The target is a TerB family tellurite resistance protein from Aureibaculum, possibly a single domain of it.

Target sequence: MENKEPNWTKNELKIYILLLCANADSKIKKKELKLIKSSADPTTFKPIYKEFKNDDEDTRFDKIEYVIGKHEYTHEELNDLKRDVFKIFNSDDKFVTNERYLEKVLDNILY

Starting nanobody, numbered sequentially along the chain: QVQLQESGGGLVQPGGSLRLSCAASGTDFSIEVMGWYRQAPGKERELVASIYVGGNTSYAESVEGRFTISRDNVKNTLYLQMNSLKPEDTAMYYCRDFITSSWGQGTQVTVSS

The two are predicted to dock like this:
């Protein structure tokens, strides 16, 4: 059932990455969901969130790595994506307490 | 490209204070999300404090209440005010621009009893 090679647009990939960041402490809060929804098409959000909930962590990183390699990003596009990631990490003191997870996302996925 | 240069480290007695500076230069956009890391010999680098462009700050538990991160947008300089220093704070301190993934060269802080 799982497809580890999804055909996501850049926006769908963004939604999935932001969900990954919001779930860093295994709990996504309503405030974080509102932030993600405000930066995404609502009709796109629901299927991606459902897929995210059904995936384990290794699958999530594998899917992101696959899809990000299929797209061409400018430096500005990557920096904008990082800004959205930091909005999630800053929303509830997650930034410092999830340092290793943050570095995993920044250095291995978005670099 | 952003270039970062730390300064203000040194040797200080326990209970003392230091103020670290990180001067940002280059031709890039304004620096938006910044942090201070430290690394003691034989230990992993750890995030100590962060500041978001909107002014929100966050601190590691080990330094909360003693360290204060701040930013001067006119000078493009990041600061770390370190009070009530302990020997455990001895480390090389680095500033980082999280958006560009840039690191400074570091400044040594040594707290000796």
């Amino acid at each position: 059932m799982e497809n580890k090679e999804p055909n996501w647009t850049k926006n769908e990939l963004k939604i999935y990455i932001l969900l990954l960041c919001a779930n860093a402490d295994s709990k996504i809060k309503k405030k974080e969901l509102k932030l993600i929804k405000s930066s995404a098409d609502p009709t796109t959000f629901k299927p991606i969130y459902k897929e995210f909930k059904n995936d384990d962590e290794d699958t999530r990183f594998d899917k992101i790595e696959y899809v990000i390699g299929k797209h061409e990003y400018t430096h500005e596009e990557l920096n904008d994506l990082k800004r959205d990631v930091f909005k999630i990490f800053n929303s509830d003191d997650k930034f410092v307490t999830n340092e290793r997870y943050l570095e995993k996302v920044l250095d291995n996925i978005l670099y | 490209q952003v270039q970062l240069q730390e300064s203000g480290g040194g040797l200080v007695q326990p209970g003392g204070s230091l103020r670290l500076s990180c001067a940002a230069s280059g031709t890039d956009f304004s620096i938006e999300v910044m942090g201070w890391y430290r690394q003691a010999p034989g230990k992993e680098r750890e995030l100590v404090a962060s500041i978001y462009v909107g002014g929100n700050t966050s601190y590691a538990e080990s330094v909360e209440g003693r360290f204060t991160i701040s930013r001067d947008n006119v000078k493009n300089t990041l600061y770390l005010q370190m009070n009530s220093l302990k020997p455990e704070d001895t480390a090389m301190y680095y500033c980082r621009d999280f958006i560009t993934s840039s690191w400074g060269q570091g400044t040594q802080v040594t707290v000796s009893s």

All structures and binding effects here are computed estimates that experiments would have to confirm.

## Mutant 1

Binder F29, in CDR1, has no steady contact with the target. What does F29→S do?

Prediction: The mutant ranks about the same, and the starting design remains the baseline. S29 makes no steady contact either, which probably explains the indifference, although binder E32 stops packing against target R83.

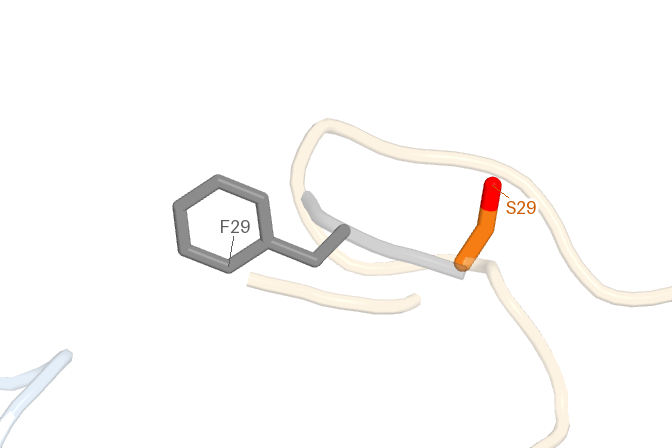
F29→S, with the old binder laid onto the new pose and no target residue near enough to draw; close-ups show old side chains in gray, new ones in orange and target residues in blue. These views use one predicted model apiece and draw its polar contacts as dashes; the description keeps to bonds found in a majority of the models.

## Mutant 2

Binder T100, in CDR3, also lacks a steady contact. How does T100→E fare?

Prediction: It is a better predicted binder and becomes the baseline. E100 hydrogen-bonds to target H75 and N79. The longer side chain apparently brings a carboxylate within reach of polar groups that threonine cannot engage.

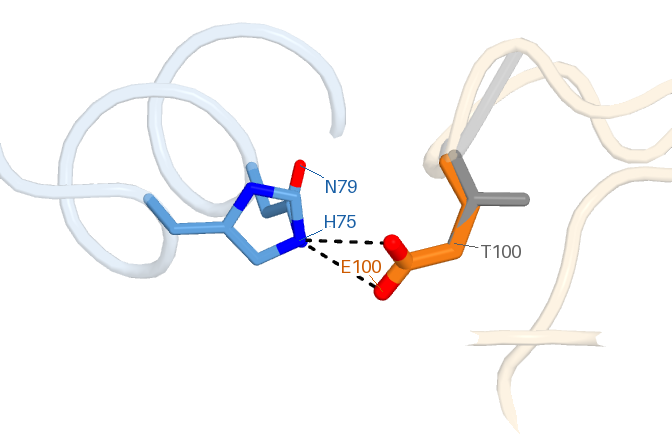
T100→E with target H75 and N79.

## Mutant 3

Binder S50 rests against target F95, and binder R96 forms a salt bridge with target D107. Binder I99 packs against target N79, K82, R83 and F86, with a backbone hydrogen bond to K82. What follows from S50→N, R96→P and I99→V?

Prediction: The mutant ranks far worse, and the model cannot place it confidently. Proline removes a charge and constrains the backbone, while valine offers less packing surface. Either could contribute, as could N50.

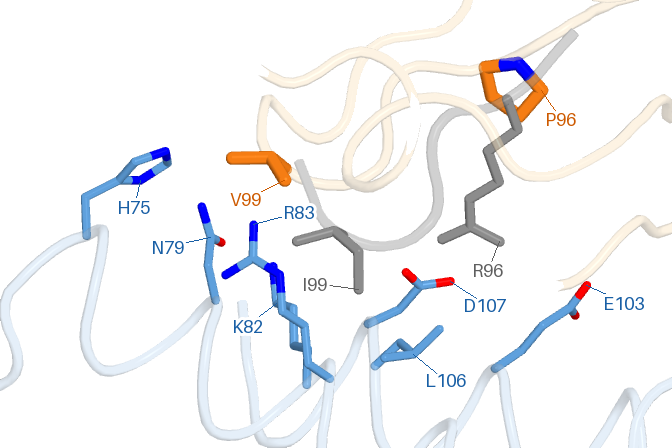
I99→V and R96→P, laid onto the earlier design's pose, with target H75, N79, K82, R83, E103, L106 and D107.

## Mutant 4

Binder I31 grazes target R83, and binder R96 pairs with target D107. What is the effect of I31→L with R96→K?

Prediction: The pair comes out ahead in the prediction and is carried forward. L31 makes a backbone hydrogen bond to target R83, and K96 preserves the salt bridge. Binder Y37, Y52 and N56 gain contacts with target E99, F89 and N90, respectively, while some contacts with target F95 and E99 disappear. A small repositioning may be responsible, but neither mutation can be credited alone.

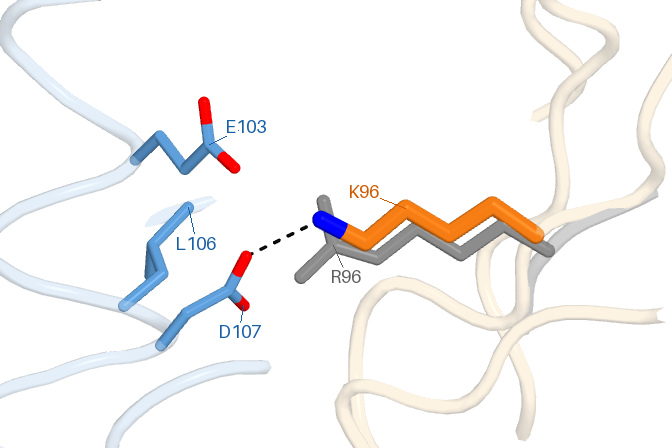
R96→K with target E103, L106 and D107.

## Mutant 5

Binder F98, in CDR3, lies against target F86 and F95. What happens with F98→L?

Prediction: By the model, this mutant is far less likely to bind. L98 touches both rings, but binder Y37 loses target E99 and binder Y52 loses target F89, with new packing appearing elsewhere. The smaller side chain may seat the binder differently. F98 stays.

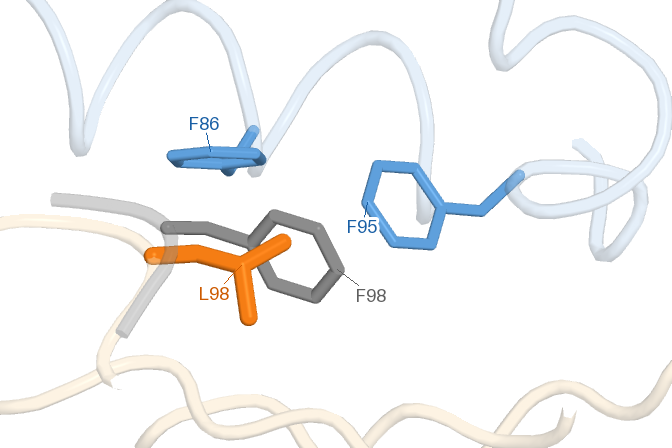
F98→L with target F86 and F95.

## Mutant 6

Binder Y52, in CDR2, packs against target F89 and N90, and binder F98 against target F86 and F95. How do Y52→F and F98→Y compare with the baseline?

Prediction: Together they rank higher, giving a new baseline. Y98 keeps the same partners, while F52 now meets target F86, S91 and F95. Losing its hydroxyl may let residue 52 settle against the hydrophobic rings, though the two mutations are not tested separately.

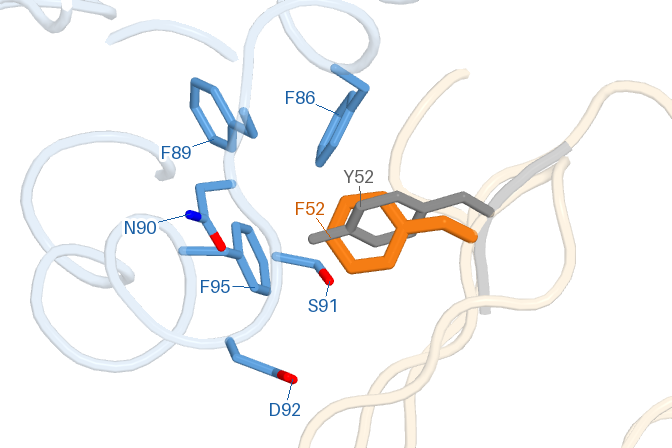
Y52→F with target F86, F89, N90, S91, D92 and F95.

## Mutant 7

Binder V33 touches target F86, and binder F52 covers target F86, S91 and F95. Where do V33→R and F52→V leave the design?

Prediction: It comes out far behind in the prediction. R33 packs against target F86 and F95, but V52 only brushes target N90, and binder L31 loses its hydrogen bond. Removing a ring and putting a charge beside a hydrophobic patch are both plausible costs.

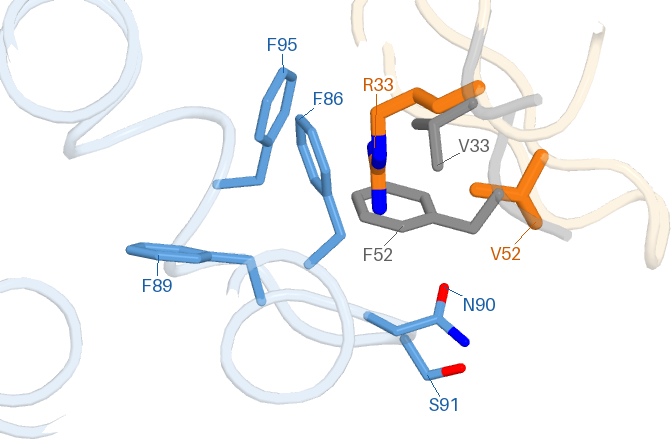
V33→R and F52→V with target F86, F89, N90, S91 and F95.

## Mutant 8

Binder E100 hydrogen-bonds to target H75 and N79, and binder S101 to target K82 and D107. What if the glutamate moves along one place, through E100→T and S101→E?

Prediction: The result is a much poorer predicted binder. T100 hardly reaches target N79, E101 has no steady partner, and binder K96 loses salt bridges to target E103 and D107. Besides the missing hydrogen bonds, repulsion between E101 and those target acids may matter.

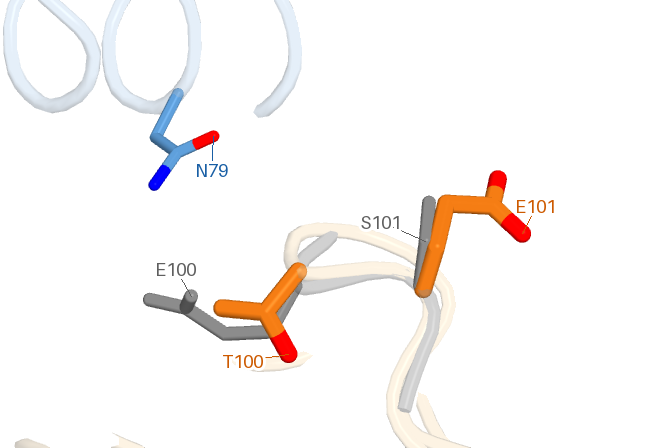
S101→E and E100→T, with the old binder laid onto the new pose, beside target N79.

## Mutant 9

Binder Y98 sits against target F86 and F95. What does Y98→L do, now that binder residue 52 is phenylalanine?

Prediction: The mutant ranks lower, so the baseline stands. L98 retains both partners, and binder F52 adds target N90. These contacts do not explain the drop, though leucine may cover the rings less fully.

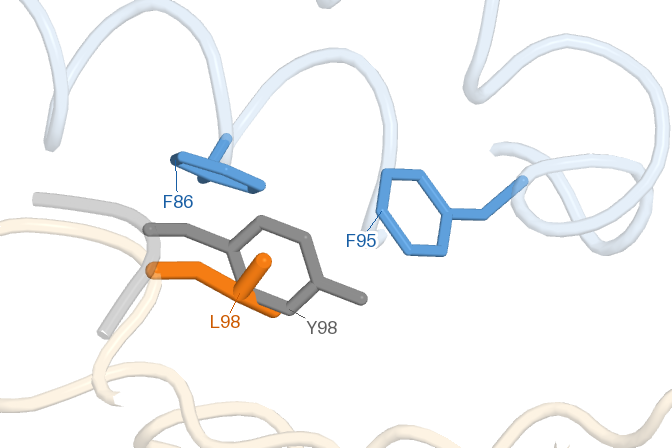
Y98→L with target F86 and F95.

## Mutant 10

Binder F29 has no steady partner, binder S58 skims target S91, D92 and V96, and binder Y98 packs against target F86 and F95. How does the combination F29→S, S58→G and Y98→L fare?

Prediction: It ranks better, and all three mutations enter the baseline. S29 remains out of contact, G58 grazes target V96, and L98 keeps both rings. Binder F52 gains target F89 and N90, and binder E32 packs against target R83 as binder L31 loses its bond there.

Earlier, F29→S alone was neutral and Y98→L alone was unfavorable in the prediction. That suggests G58 helps, perhaps by letting CDR2 settle closer, but it is never tested alone.

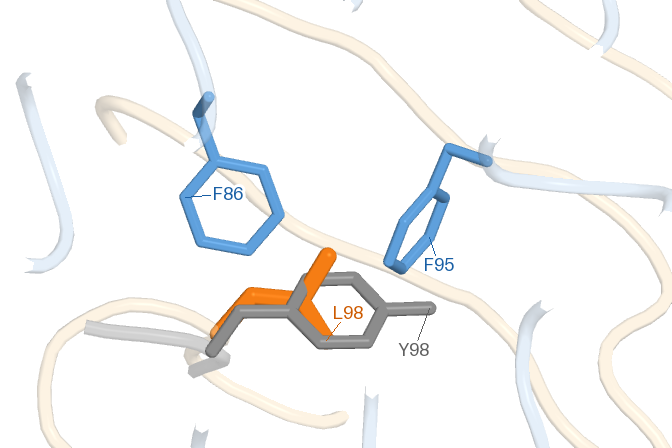
Y98→L with target F86 and F95.

## Mutant 11

Binder S50 touches target F95, binder F52 spans target F86, F89, N90 and F95, and binder S101 bonds to target K82 and D107. What comes of S50→T, F52→P and S101→N?

Prediction: This mutant ranks far lower. T50 keeps its contact, but P52 retains only target N90, and N101 trades its hydrogen bonds for packing against target Y111. Binder Y37 and N56 also lose contacts. Lost aromatic packing and lost polar bonds probably both count.

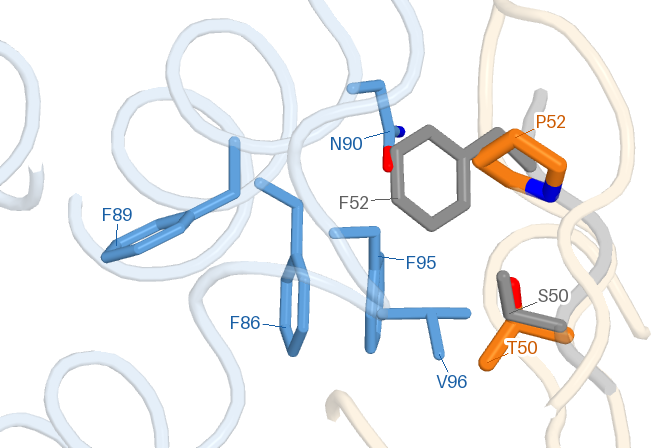
F52→P and S50→T with target F86, F89, N90, F95 and V96.

## Mutant 12

Binder L98 contacts target F86 and F95, binder I99 target N79, K82, R83 and F86, and binder S101 target K82 and D107. What do L98→W, I99→Q and S101→D do to this stretch of CDR3?

Prediction: The model makes binding much less likely. W98 reaches further, adding target E99, L102, E103 and L106, but Q99 only hydrogen-bonds to target N79 and D101 has no steady partner. Binder K96 loses target D107, and binder E100 loses target H75. The tryptophan's wider contact evidently does not make up for the disruption, and may contribute to it.

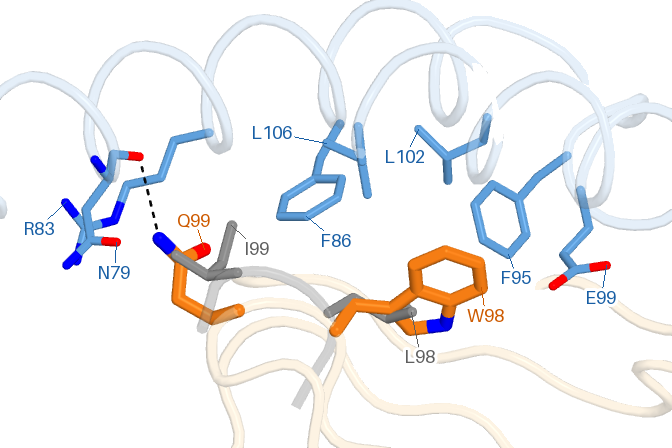
L98→W and I99→Q with target N79, R83, F86, F95, E99, L102 and L106.

## Mutant 13

Binder S50 lies against target F95, binder N56 against target N90, and binder L98 against target F86 and F95. How do S50→D, N56→F and L98→V work together?

Prediction: They rank far worse, with no reliable binding arrangement to inspect. Aspartate could be costly beside a hydrophobic ring, and valine may be too short at 98, but the effects cannot be separated from that of F56.

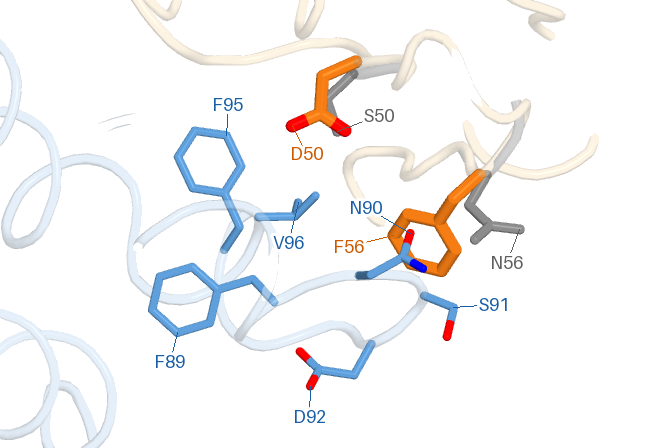
N56→F and S50→D, laid onto the earlier design's pose, with target F89, N90, S91, D92, F95 and V96.

## Mutant 14

Binder I99 nestles among target N79, K82, R83 and F86. What is the effect of I99→Y?

Prediction: This single mutation makes a far poorer predicted binder, whose position on the target is uncertain. The site probably suits isoleucine's compact, branched shape better than a long aromatic side chain.

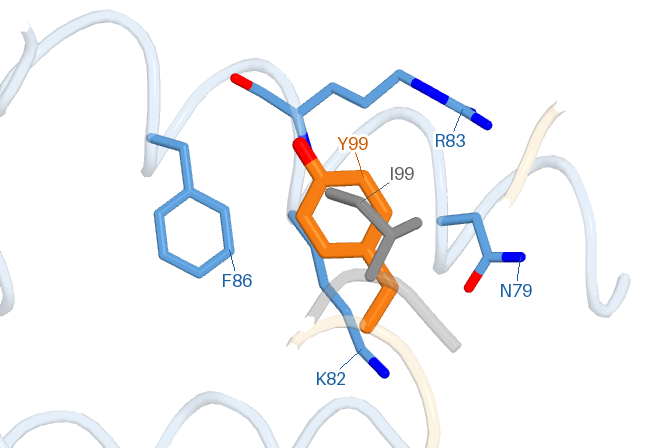
I99→Y, laid onto the earlier design's pose, with target N79, K82, R83 and F86.

## Mutant 15

Binder L98 packs against target F86 and F95, while binder E100 bonds to target H75 and N79. What happens with L98→V and E100→T?

Prediction: The mutant falls well behind in the prediction. V98 keeps both rings and adds a backbone hydrogen bond to target K82, but T100 scarcely touches target N79. Given mutant 2, losing the glutamate is a likely cause, and the smaller valine may add to it.

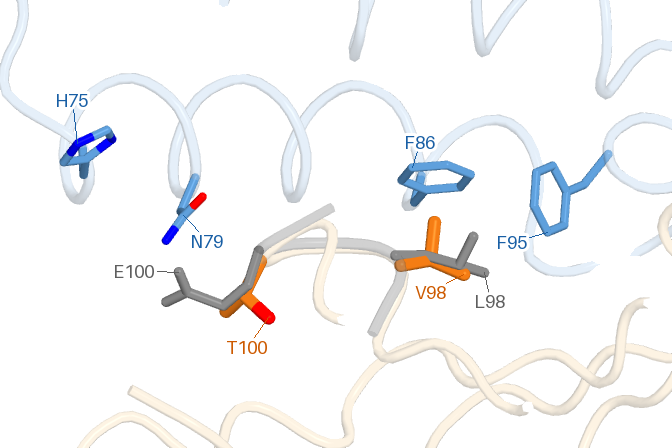
L98→V and E100→T with target H75, N79, F86 and F95.

## Mutant 16

Binder N56 rests on target N90, and binder I99 on target N79, K82, R83 and F86. How do N56→D and I99→L fare?

Prediction: They rank much lower, and the model settles on no trustworthy complex. Leucine branches differently from isoleucine and may fit poorly, while D56 adds a negative charge near an acidic target loop. Either could be responsible.

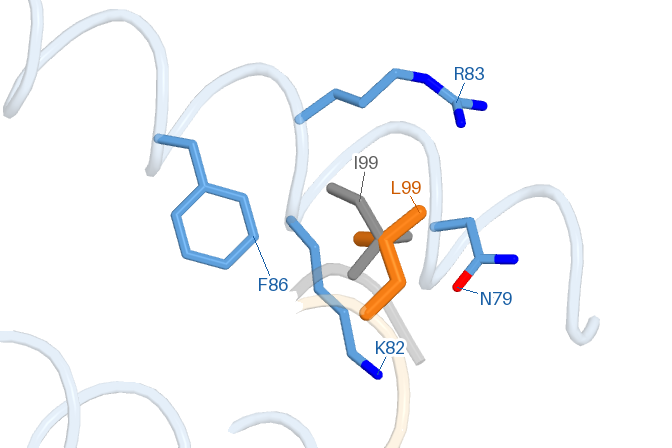
I99→L, laid onto the earlier design's pose, with target N79, K82, R83 and F86.

## Mutant 17

Binder N56 packs against target N90, and binder G58 just reaches target V96. What do N56→S and G58→M bring?

Prediction: The mutant is less likely to bind, by the model, and is not kept. S56 hydrogen-bonds to target N90, and M58 packs against target N90, D92, D93 and V96. The added contacts do not explain the decline, though methionine may crowd this polar loop.

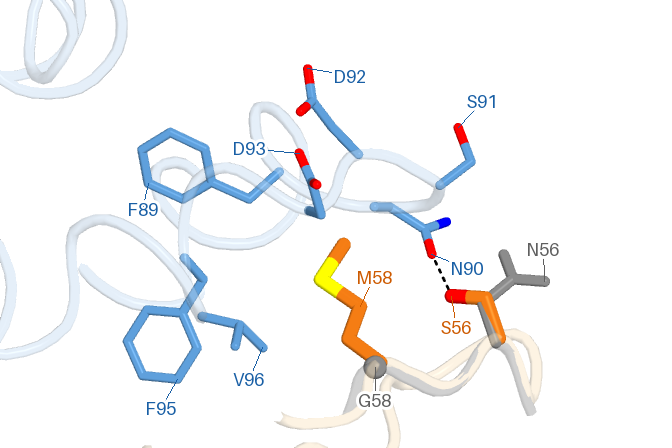
G58→M and N56→S with target F89, N90, S91, D92, D93, F95 and V96.

## What the predictions favor

The best design is mutant 10, which ranks far better than the start and has a confidently modelled interface. It carries F29→S, I31→L, Y52→F, S58→G, R96→K, F98→L and T100→E.

Final sequence: QVQLQESGGGLVQPGGSLRLSCAASGTDSSLEVMGWYRQAPGKERELVASIFVGGNTGYAESVEGRFTISRDNVKNTLYLQMNSLKPEDTAMYYCKDLIESSWGQGTQVTVSS

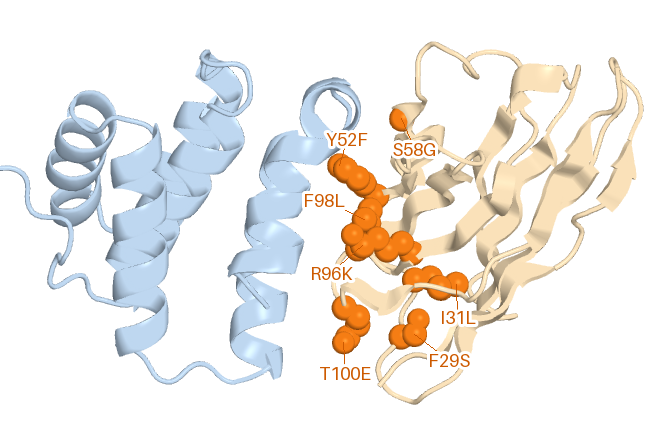
The final complex, with the target in pale blue, the binder in pale orange and side chains that differ from the start as orange spheres.

The predictions favor hydrophobic cover for target F86 and F95, supplied by binder V33, L47, F52 and residue 98. Position 52 does best with an aromatic ring. Position 98 takes phenylalanine or tyrosine, while leucine comes out ahead only alongside S29 and G58. Position 99 favors isoleucine, as every mutant replacing it ranks far worse, though only tyrosine is tested alone.

Around this core, the model favors glutamate at binder 100 for target H75 and N79, a positive residue at 96 for target D107, and serine at 101 for target K82 and D107. Binder E32 pairs with target R83, and binder N56 meets target N90. In the framework, Y37 bonds to target E99, while E44 and the backbone of R45 engage target R100.

The changes to avoid, judging mostly from combined mutations, are removing the ring at binder 52, shortening 100, putting an acid at 101, adding charge at 33 or 50, and adding bulk at 58. Extra contacts alone do not ensure better predicted binding.